The target was a type II toxin-antitoxin system RelE/ParE family toxin from Actinomycetes.

Target sequence: MTYEIVWSDGAIDHLAALNERHPEAAALITAGVYDLAANPRPANASRLGGSDVYRLLLGYYRVLYEVQDKTVTVDVLSVGRSDRAR

Starting nanobody, numbered sequentially along the chain: EVQLVESGGGLVKPGGSLRLSCAASGFTLSDYDMAWFRQAPGKEREFVSAILTIGPTIYARSVKGRFTISRDNAKNSLYLQMNSLRAEDTAVYYCAAVEEEAGQPEVGEFDYWGQGTLVTVSS

Computed backbone of the complex, before any changes:
């Protein structure tokens, strides 16, 4: 089953801003996001707090996305730095 | 000193509504990732909802569509509007904050906590 990847305006803006400063990172993130179409719950993603929102880890970056199984859609919500030693 | 104070808890019948408030002092609330957690008797503290400084609002599946998180920067306050309340929503509700981005909406990722406000949903 192949999920449709839908980018929010906010996530597009985040990725565009990243691409200006770090185009190799933006390319890595784009590739990782489109891999979700075949597997929306890969090993490098974790579900947030019992929600439908997932955090995909790609190096020092993370993508927040929501999986909509009923509509076979991945909604990309946010791109940002992954940090946090906690 | 950073402080978070929850209010608005109480007794409500199933199907009813409550609005929880969390007043923040000692920091600017909009600079922090903010969340609500809850703990029912005998259970682990669980995530309810978060509002991130950058990124989406997030809701646990059990509350999505019934609860709405929001903030009012002028009052330096966080809110949780709870509609269509159910008996299983009975818990102590906690406001939590972290200045750096939370990696997960988990108890260990948040540095500051309120004392909690009790919500009881009962006939």
């Amino acid at each position: 089953m192949t999920y449709e990847i839908v980018w929010s305006d906010g996530a597009i803006d985040h990725l565009a801003a990243l691409n200006e400063r770090h185009p190799e990172a933006a390319a890595l993130i784009t590739a990782g996001v489109y891999d979700l179409a075949a597997n929306p719950r890969p090993a490098n993603a974790s579900r947030l707090g019992g929600s439908d929102v997932y955090r995909l880890l790609l190096g020092y970056y993370r993508v927040l996305y929501e999986v909509q199984d009923k509509t076979v859609t991945v909604d990309v919500l946010s791109v940002g730095r992954s940090d946090r030693a906690r | 000193e950073v402080q978070l104070v929850e209010s608005g808890g109480g007794l409500v019948k199933p199907g009813g509504s409550l609005r929880l408030s969390c007043a923040a002092s000692g920091f600017t609330l909009s600079d922090y990732d903010m969340a609500w957690f809850r703990q029912a008797p005998g259970k682990e503290r669980e995530f309810v909802s978060a509002i991130l400084t950058i990124g989406p609002t997030i809701y646990a599946r059990s509350v999505k569509g019934r609860f709405t998180i929001s903030r009012d920067n002028a009052k330096n306050s966080l809110y949780l509007q709870m509609n269509s309340l159910r008996a299983e929503d009975t818990a102590v509700y906690y406001c939590a904050a972290v200045e750096e981005e939370a990696g997960q909406p988990e108890v260990g990722e948040f540095d500051y906590w309120g004392q909690g406000t009790l919500v009881t949903v009962s006939s």

All structures and changes in binding described here were predicted by computation, not measured.

The first variant, G108A+D111G, was predicted to bind far more weakly than the starting design. Neither CDR3 residue had made a steady contact with the target, yet the mutated binder could not be placed reliably. Contacts did not explain the loss, although removing one glycine and adding another may have changed the shape of the loop.

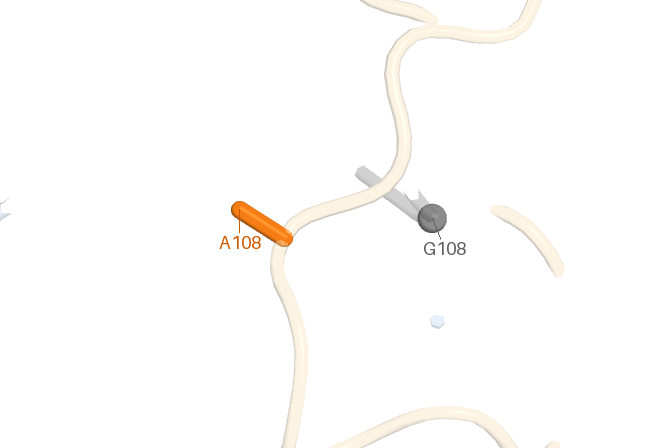
G108A overlaid on the starting pose, with the old residue in gray and the new in orange; target residues, blue in close-ups, are too distant to appear. The close-ups each come from a single predicted structure, whose polar contacts are dashed; the text follows the consensus of the predictions, so the two can differ.

E101Q+D111A also ranked far lower. E101 in CDR3 had formed a salt bridge with target R62, which the similarly sized but uncharged glutamine cannot make. No dependable binding mode emerged, and the effect of losing that charge could not be separated from that of replacing binder D111.

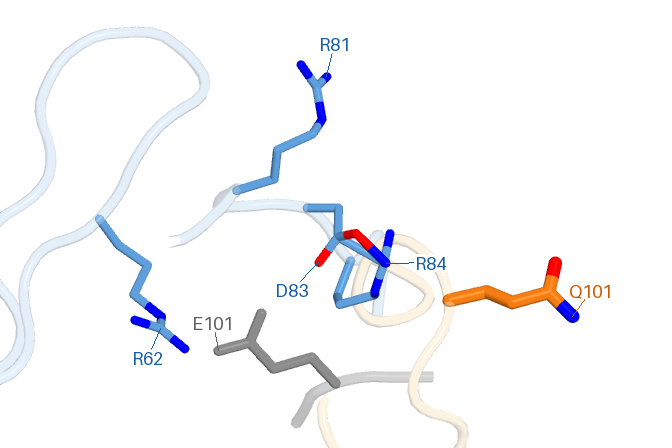
E101Q overlaid on the starting pose, with target R62, R81, D83 and R84.

With I58M+E101R, computed binding went down sharply. I58 in CDR2 had rested against target V53, and arginine put a positive charge where binder E101 had paired with target R62. Repulsion was a plausible contributor, but the modelled complex was too uncertain to show it.

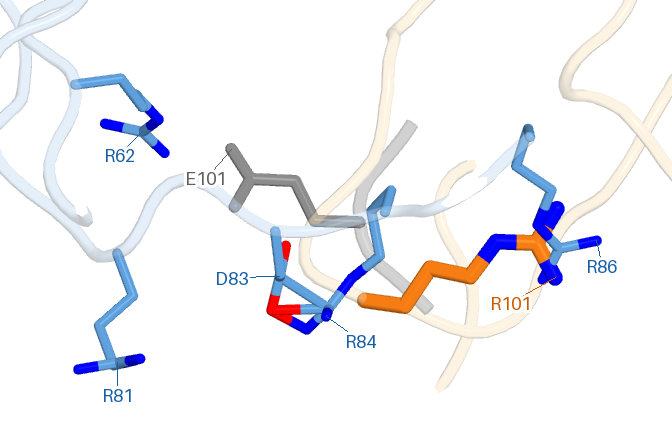
E101R overlaid on the starting pose, with target R62, R81, D83, R84 and R86.

P56L+I58A underperformed in silico, leaving the start as the working design. Both mutations altered a hydrophobic contact made by CDR2, in which P56 had lain against target L64 and L77, and I58 against target V53. Alanine may have been too short to reach V53, though the variant had no reliable pose.

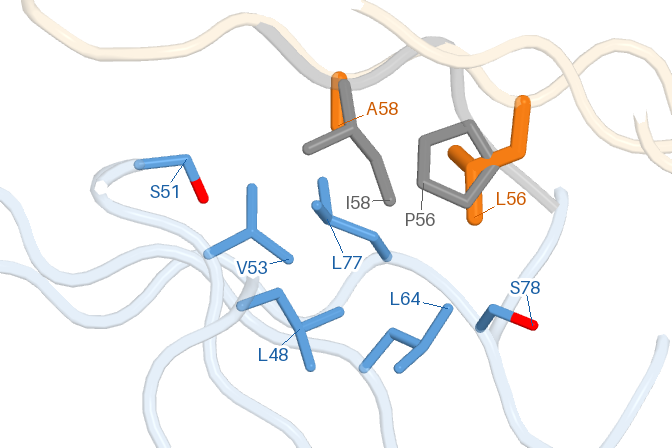
P56L+I58A overlaid on the starting pose, with target L48, S51, V53, L64, L77 and S78.

P56L+E101W was predicted to bind more tightly and became the working design. Binder L56 kept the contact with target L77 but not L64. W101 exchanged the salt bridge for packing against target L48 and a backbone hydrogen bond to target R62. Nearby, binder E100 moved from target R84 to R81, A102 replaced G103 in a backbone hydrogen bond to target R55, and Q104 lost its hydrogen bond to target S46. Added hydrophobic contact may have offset the lost charge pair, but neither mutation could be credited alone.

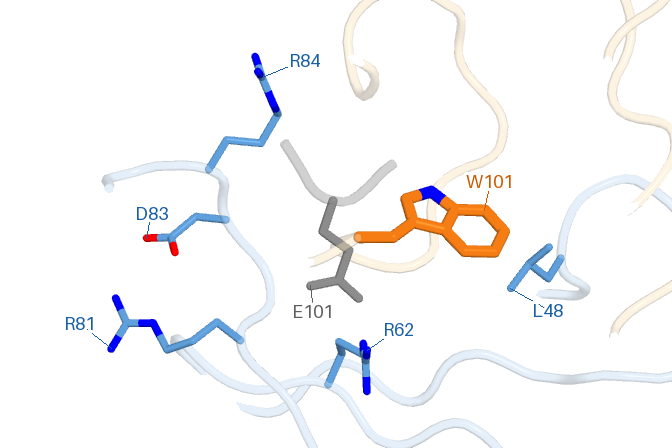
E101W, with target L48, R62, R81, D83 and R84.

W101E+G103E was predicted to be strongly deleterious. It removed the tryptophan from target L48 and added an acidic side chain at binder position 103, where glycine had only grazed target L48, R55 and R62. The binder could no longer be positioned with confidence. The earlier contacts offered no clear explanation, since acidic residues would ordinarily suit such an arginine-rich surface.

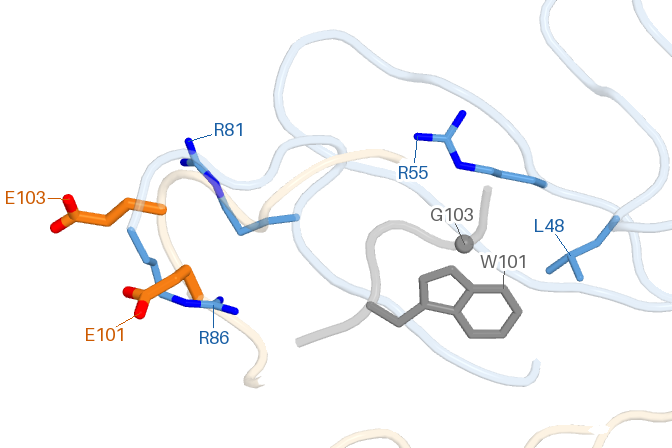
W101E+G103E overlaid on the working design's pose, with target L48, R55, R81 and R86.

W101E+P105L ranked higher and was carried forward. The restored E101 formed salt bridges with target R55 and R62 and a backbone hydrogen bond to target R84. In CDR3, P105 had sat against target G49, whereas L105 lay against target L48, and Q104 regained its hydrogen bond to target S46. Binder E100 and A102 lost contacts with target R81, R55 and S82. Leucine may have taken over the tryptophan's hydrophobic role at L48, leaving position 101 free to pair with the arginines.

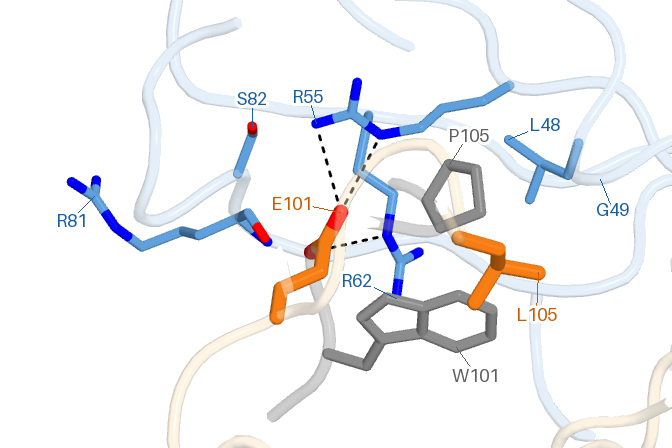
W101E+P105L, with target L48, G49, R55, R62, R81 and S82.

Computed binding fell steeply with L52F+L105V. In CDR2, F52 pressed against target L64, which leucine had scarcely reached, and binder V105 still met target L48. However, binder E101 lost its salt bridges to target R55 and R62, and a new one between binder D111 and target R84 apparently did not compensate. The changes in side-chain size may have disturbed how CDR3 was seated.

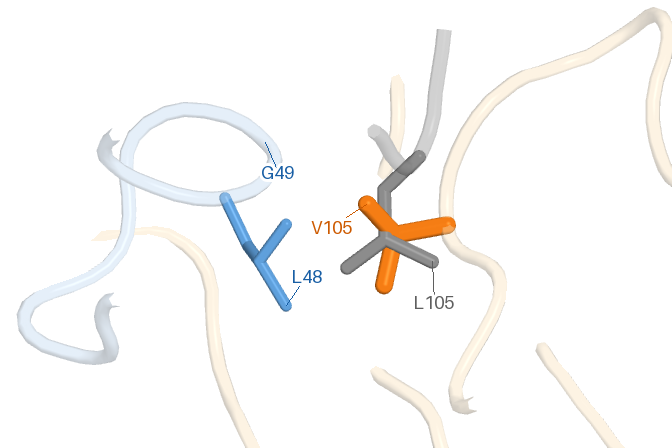
L105V, with target L48 and G49.

Y59Q+L105Q ranked far below the working design. Y59 in CDR2 had only brushed target S51 and D52, and its replacement remained peripheral. Binder Q105 made just glancing contact with target L48 and G49, while E101 lost its salt bridge to target R55. A polar amide was probably a poor substitute for leucine against a hydrophobic side chain, although Y59Q may have contributed.

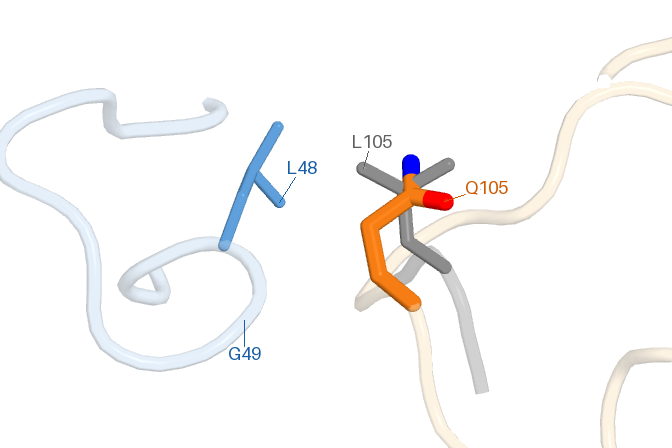
L105Q, with target L48 and G49.

Much weaker binding was predicted for I58D+E109D, and no reliable complex was obtained. Aspartate introduced a charge where binder I58 had covered the nonpolar target V53, and burying a carboxylate without a partner is generally costly. E109D kept the charge of a CDR3 residue that had made a backbone hydrogen bond to target R84, so it seemed the milder change, though it was not tested alone.

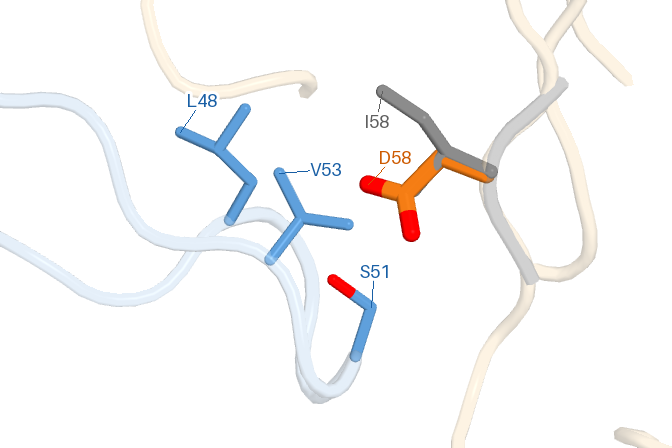
I58D overlaid on the working design's pose, with target L48, S51 and V53.

L52W+L56T underperformed by a wide margin in silico. Binder W52 took over the contacts with target L64 and L77 previously made by L56, while T56 had no steady partner. The pose shifted, and binder E101 lost its salt bridges to target R55 and R62. New contacts, including binder L105 with target V53 and a salt bridge from binder E109 to target R55, did not rescue the variant. As with phenylalanine, extra bulk at position 52 may have gained local packing at the expense of E101.

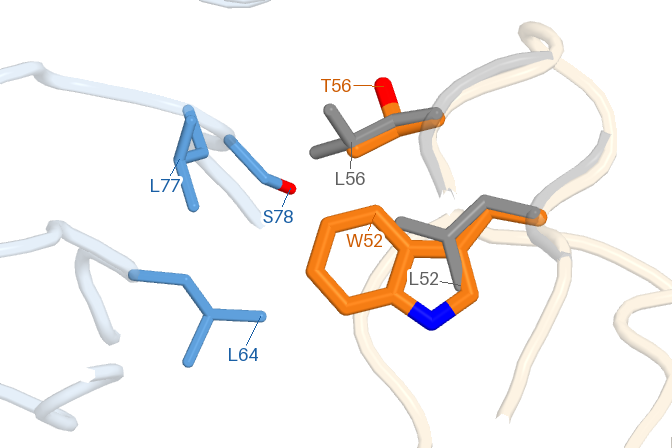
L52W+L56T, with the earlier binder overlaid on the new pose and target L64, L77 and S78 drawn.

Computed binding went up with E100V+G103E, which became the working design. In CDR3, E100 had been only marginally in contact with target R84, and V100 made no steady contact. Binder E103 lay against target R55, which glycine had hardly reached, although no salt bridge was assigned. The salt bridge from binder K64 to target D52 was lost, as were the hydrogen bond from Q104 to target S46 and the packing of E101 against target R62. An acidic side chain beside R55 may have helped, but G103E had also appeared in the unfavorable W101E+G103E variant, so any benefit probably depended on V100 or L105.

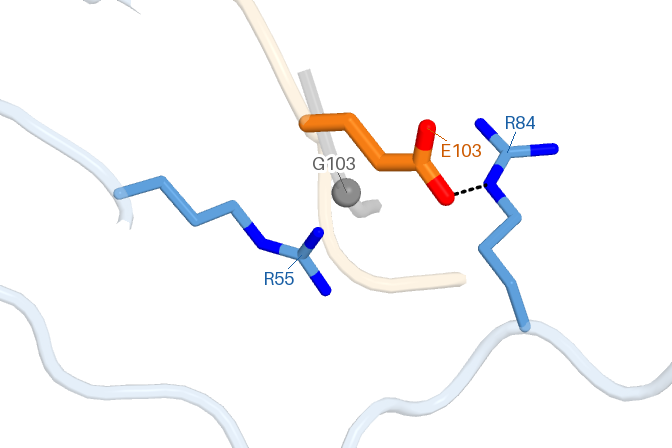
G103E, with target R55 and R84.

Q104I+L105S was predicted to be highly deleterious. Binder Q104 had rested on target S46 and shared a backbone-to-backbone hydrogen bond with target G49, while L105 had covered target L48. The variant's placement was uncertain, so its contacts could not be assigned. Small, polar serine would be expected to cover L48 poorly, and the branched isoleucine may have strained the adjoining backbone.

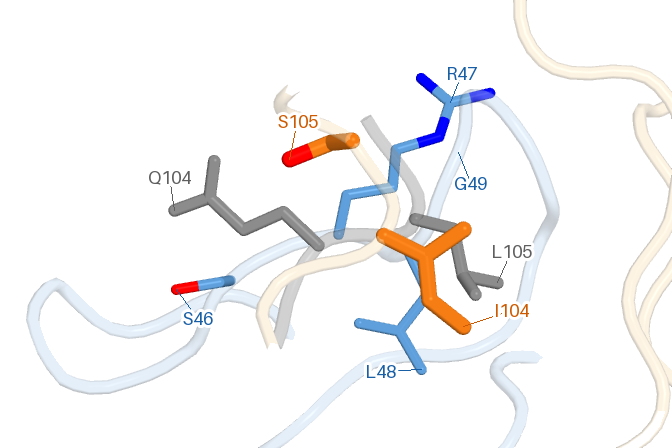
Q104I+L105S, with target S46, R47, L48 and G49.

I58F+L105I ranked lower than the working design. Binder F58 retained the contact with target V53 and also reached target L48, against which I105 still packed. The contacts therefore did not account for the decline. Since both replacements were hydrophobic, side-chain shape may have mattered here as well as nonpolar character.

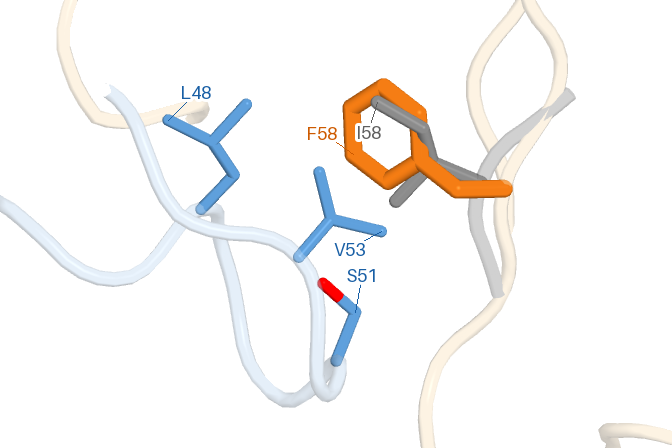
I58F, with target L48, S51 and V53.

For I58W+E101N, predicted binding was far weaker, and the binder had no well-defined pose. Tryptophan may have been too large for the space that binder I58 had occupied against target V53. Asparagine, shorter than glutamate and neutral, could not preserve the salt bridge to target R62, and either change could have caused the loss.

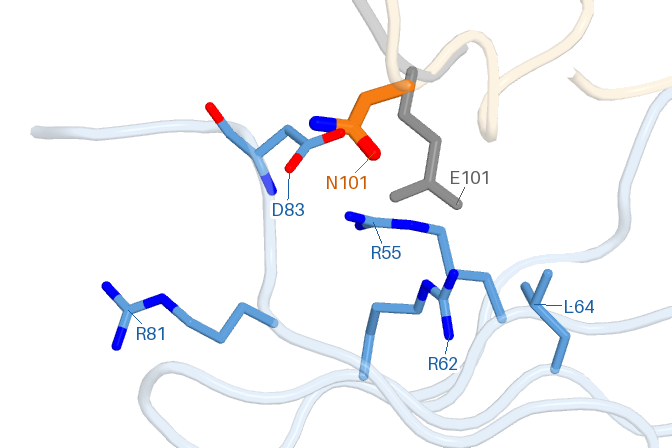
E101N overlaid on the working design's pose, with target R55, R62, L64, R81 and D83.

A102D+Q104Y lowered computed binding greatly. Binder position 102 had no steady target contact before or after the mutation. Y104 formed hydrogen bonds to target R55 and R84 in place of the glutamine's contacts with target S46 and G49, and binder E103 no longer lay against R55. The tyrosine may have competed for that arginine while drawing the loop away from its backbone hydrogen bond.

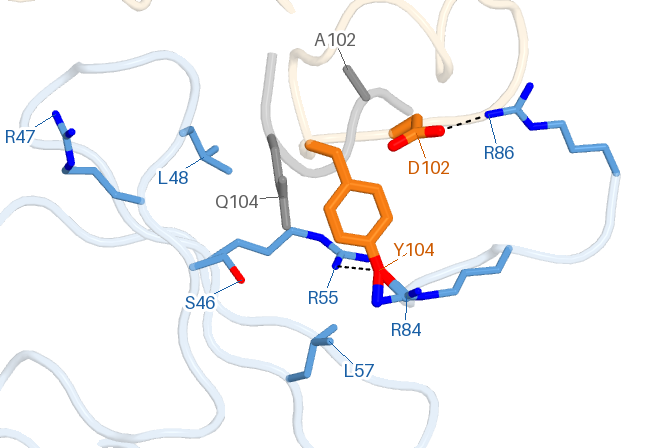
A102D+Q104Y, with target S46, R47, L48, R55, L57, R84 and R86.

The best design overall was the working design reached with E100V+G103E. It carried P56L+E100V+G103E+P105L relative to the start, position 101 having returned to glutamate. It ranked far higher than the starting design, and its interface was predicted with confidence.

Final sequence: EVQLVESGGGLVKPGGSLRLSCAASGFTLSDYDMAWFRQAPGKEREFVSAILTIGLTIYARSVKGRFTISRDNAKNSLYLQMNSLRAEDTAVYYCAAVEVEAEQLEVGEFDYWGQGTLVTVSS

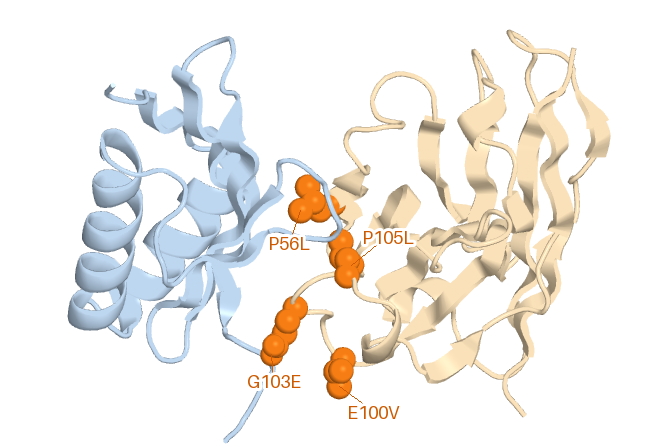
The final complex, with the target in pale blue, the binder in pale orange and side chains that differ from the start as orange spheres.

Against this target, the predictions favored aliphatic side chains on the hydrophobic patches and acidic ones beside the arginines. Binder L56 covered target L64 and L77, binder I58 met target V53, and binder L105 met target L48. In CDR3, E101 paired with target R62, E103 lay against target R55, and Q104 engaged target S46 and the backbone of G49. Tryptophan was also accommodated at position 101 alongside L56, but glutamate combined with L105 ranked higher. The framework supplied further contacts that were never varied: F47 against target G49, R61 with a backbone hydrogen bond to target G50 and a salt bridge to target D52, and K64 paired with target E66.

The predictions disfavored variants that put aromatic bulk at binder position 52, placed glutamine, asparagine or arginine at 101, or replaced I58, Q104, L105 or D111, with even close relatives of leucine faring poorly at 105. Because mutations were made in pairs, these preferences were inferred from combinations. Overall, the predictions favored keeping the aliphatic packing and the CDR3 contacts together over adding a larger side chain that gained one contact while displacing others.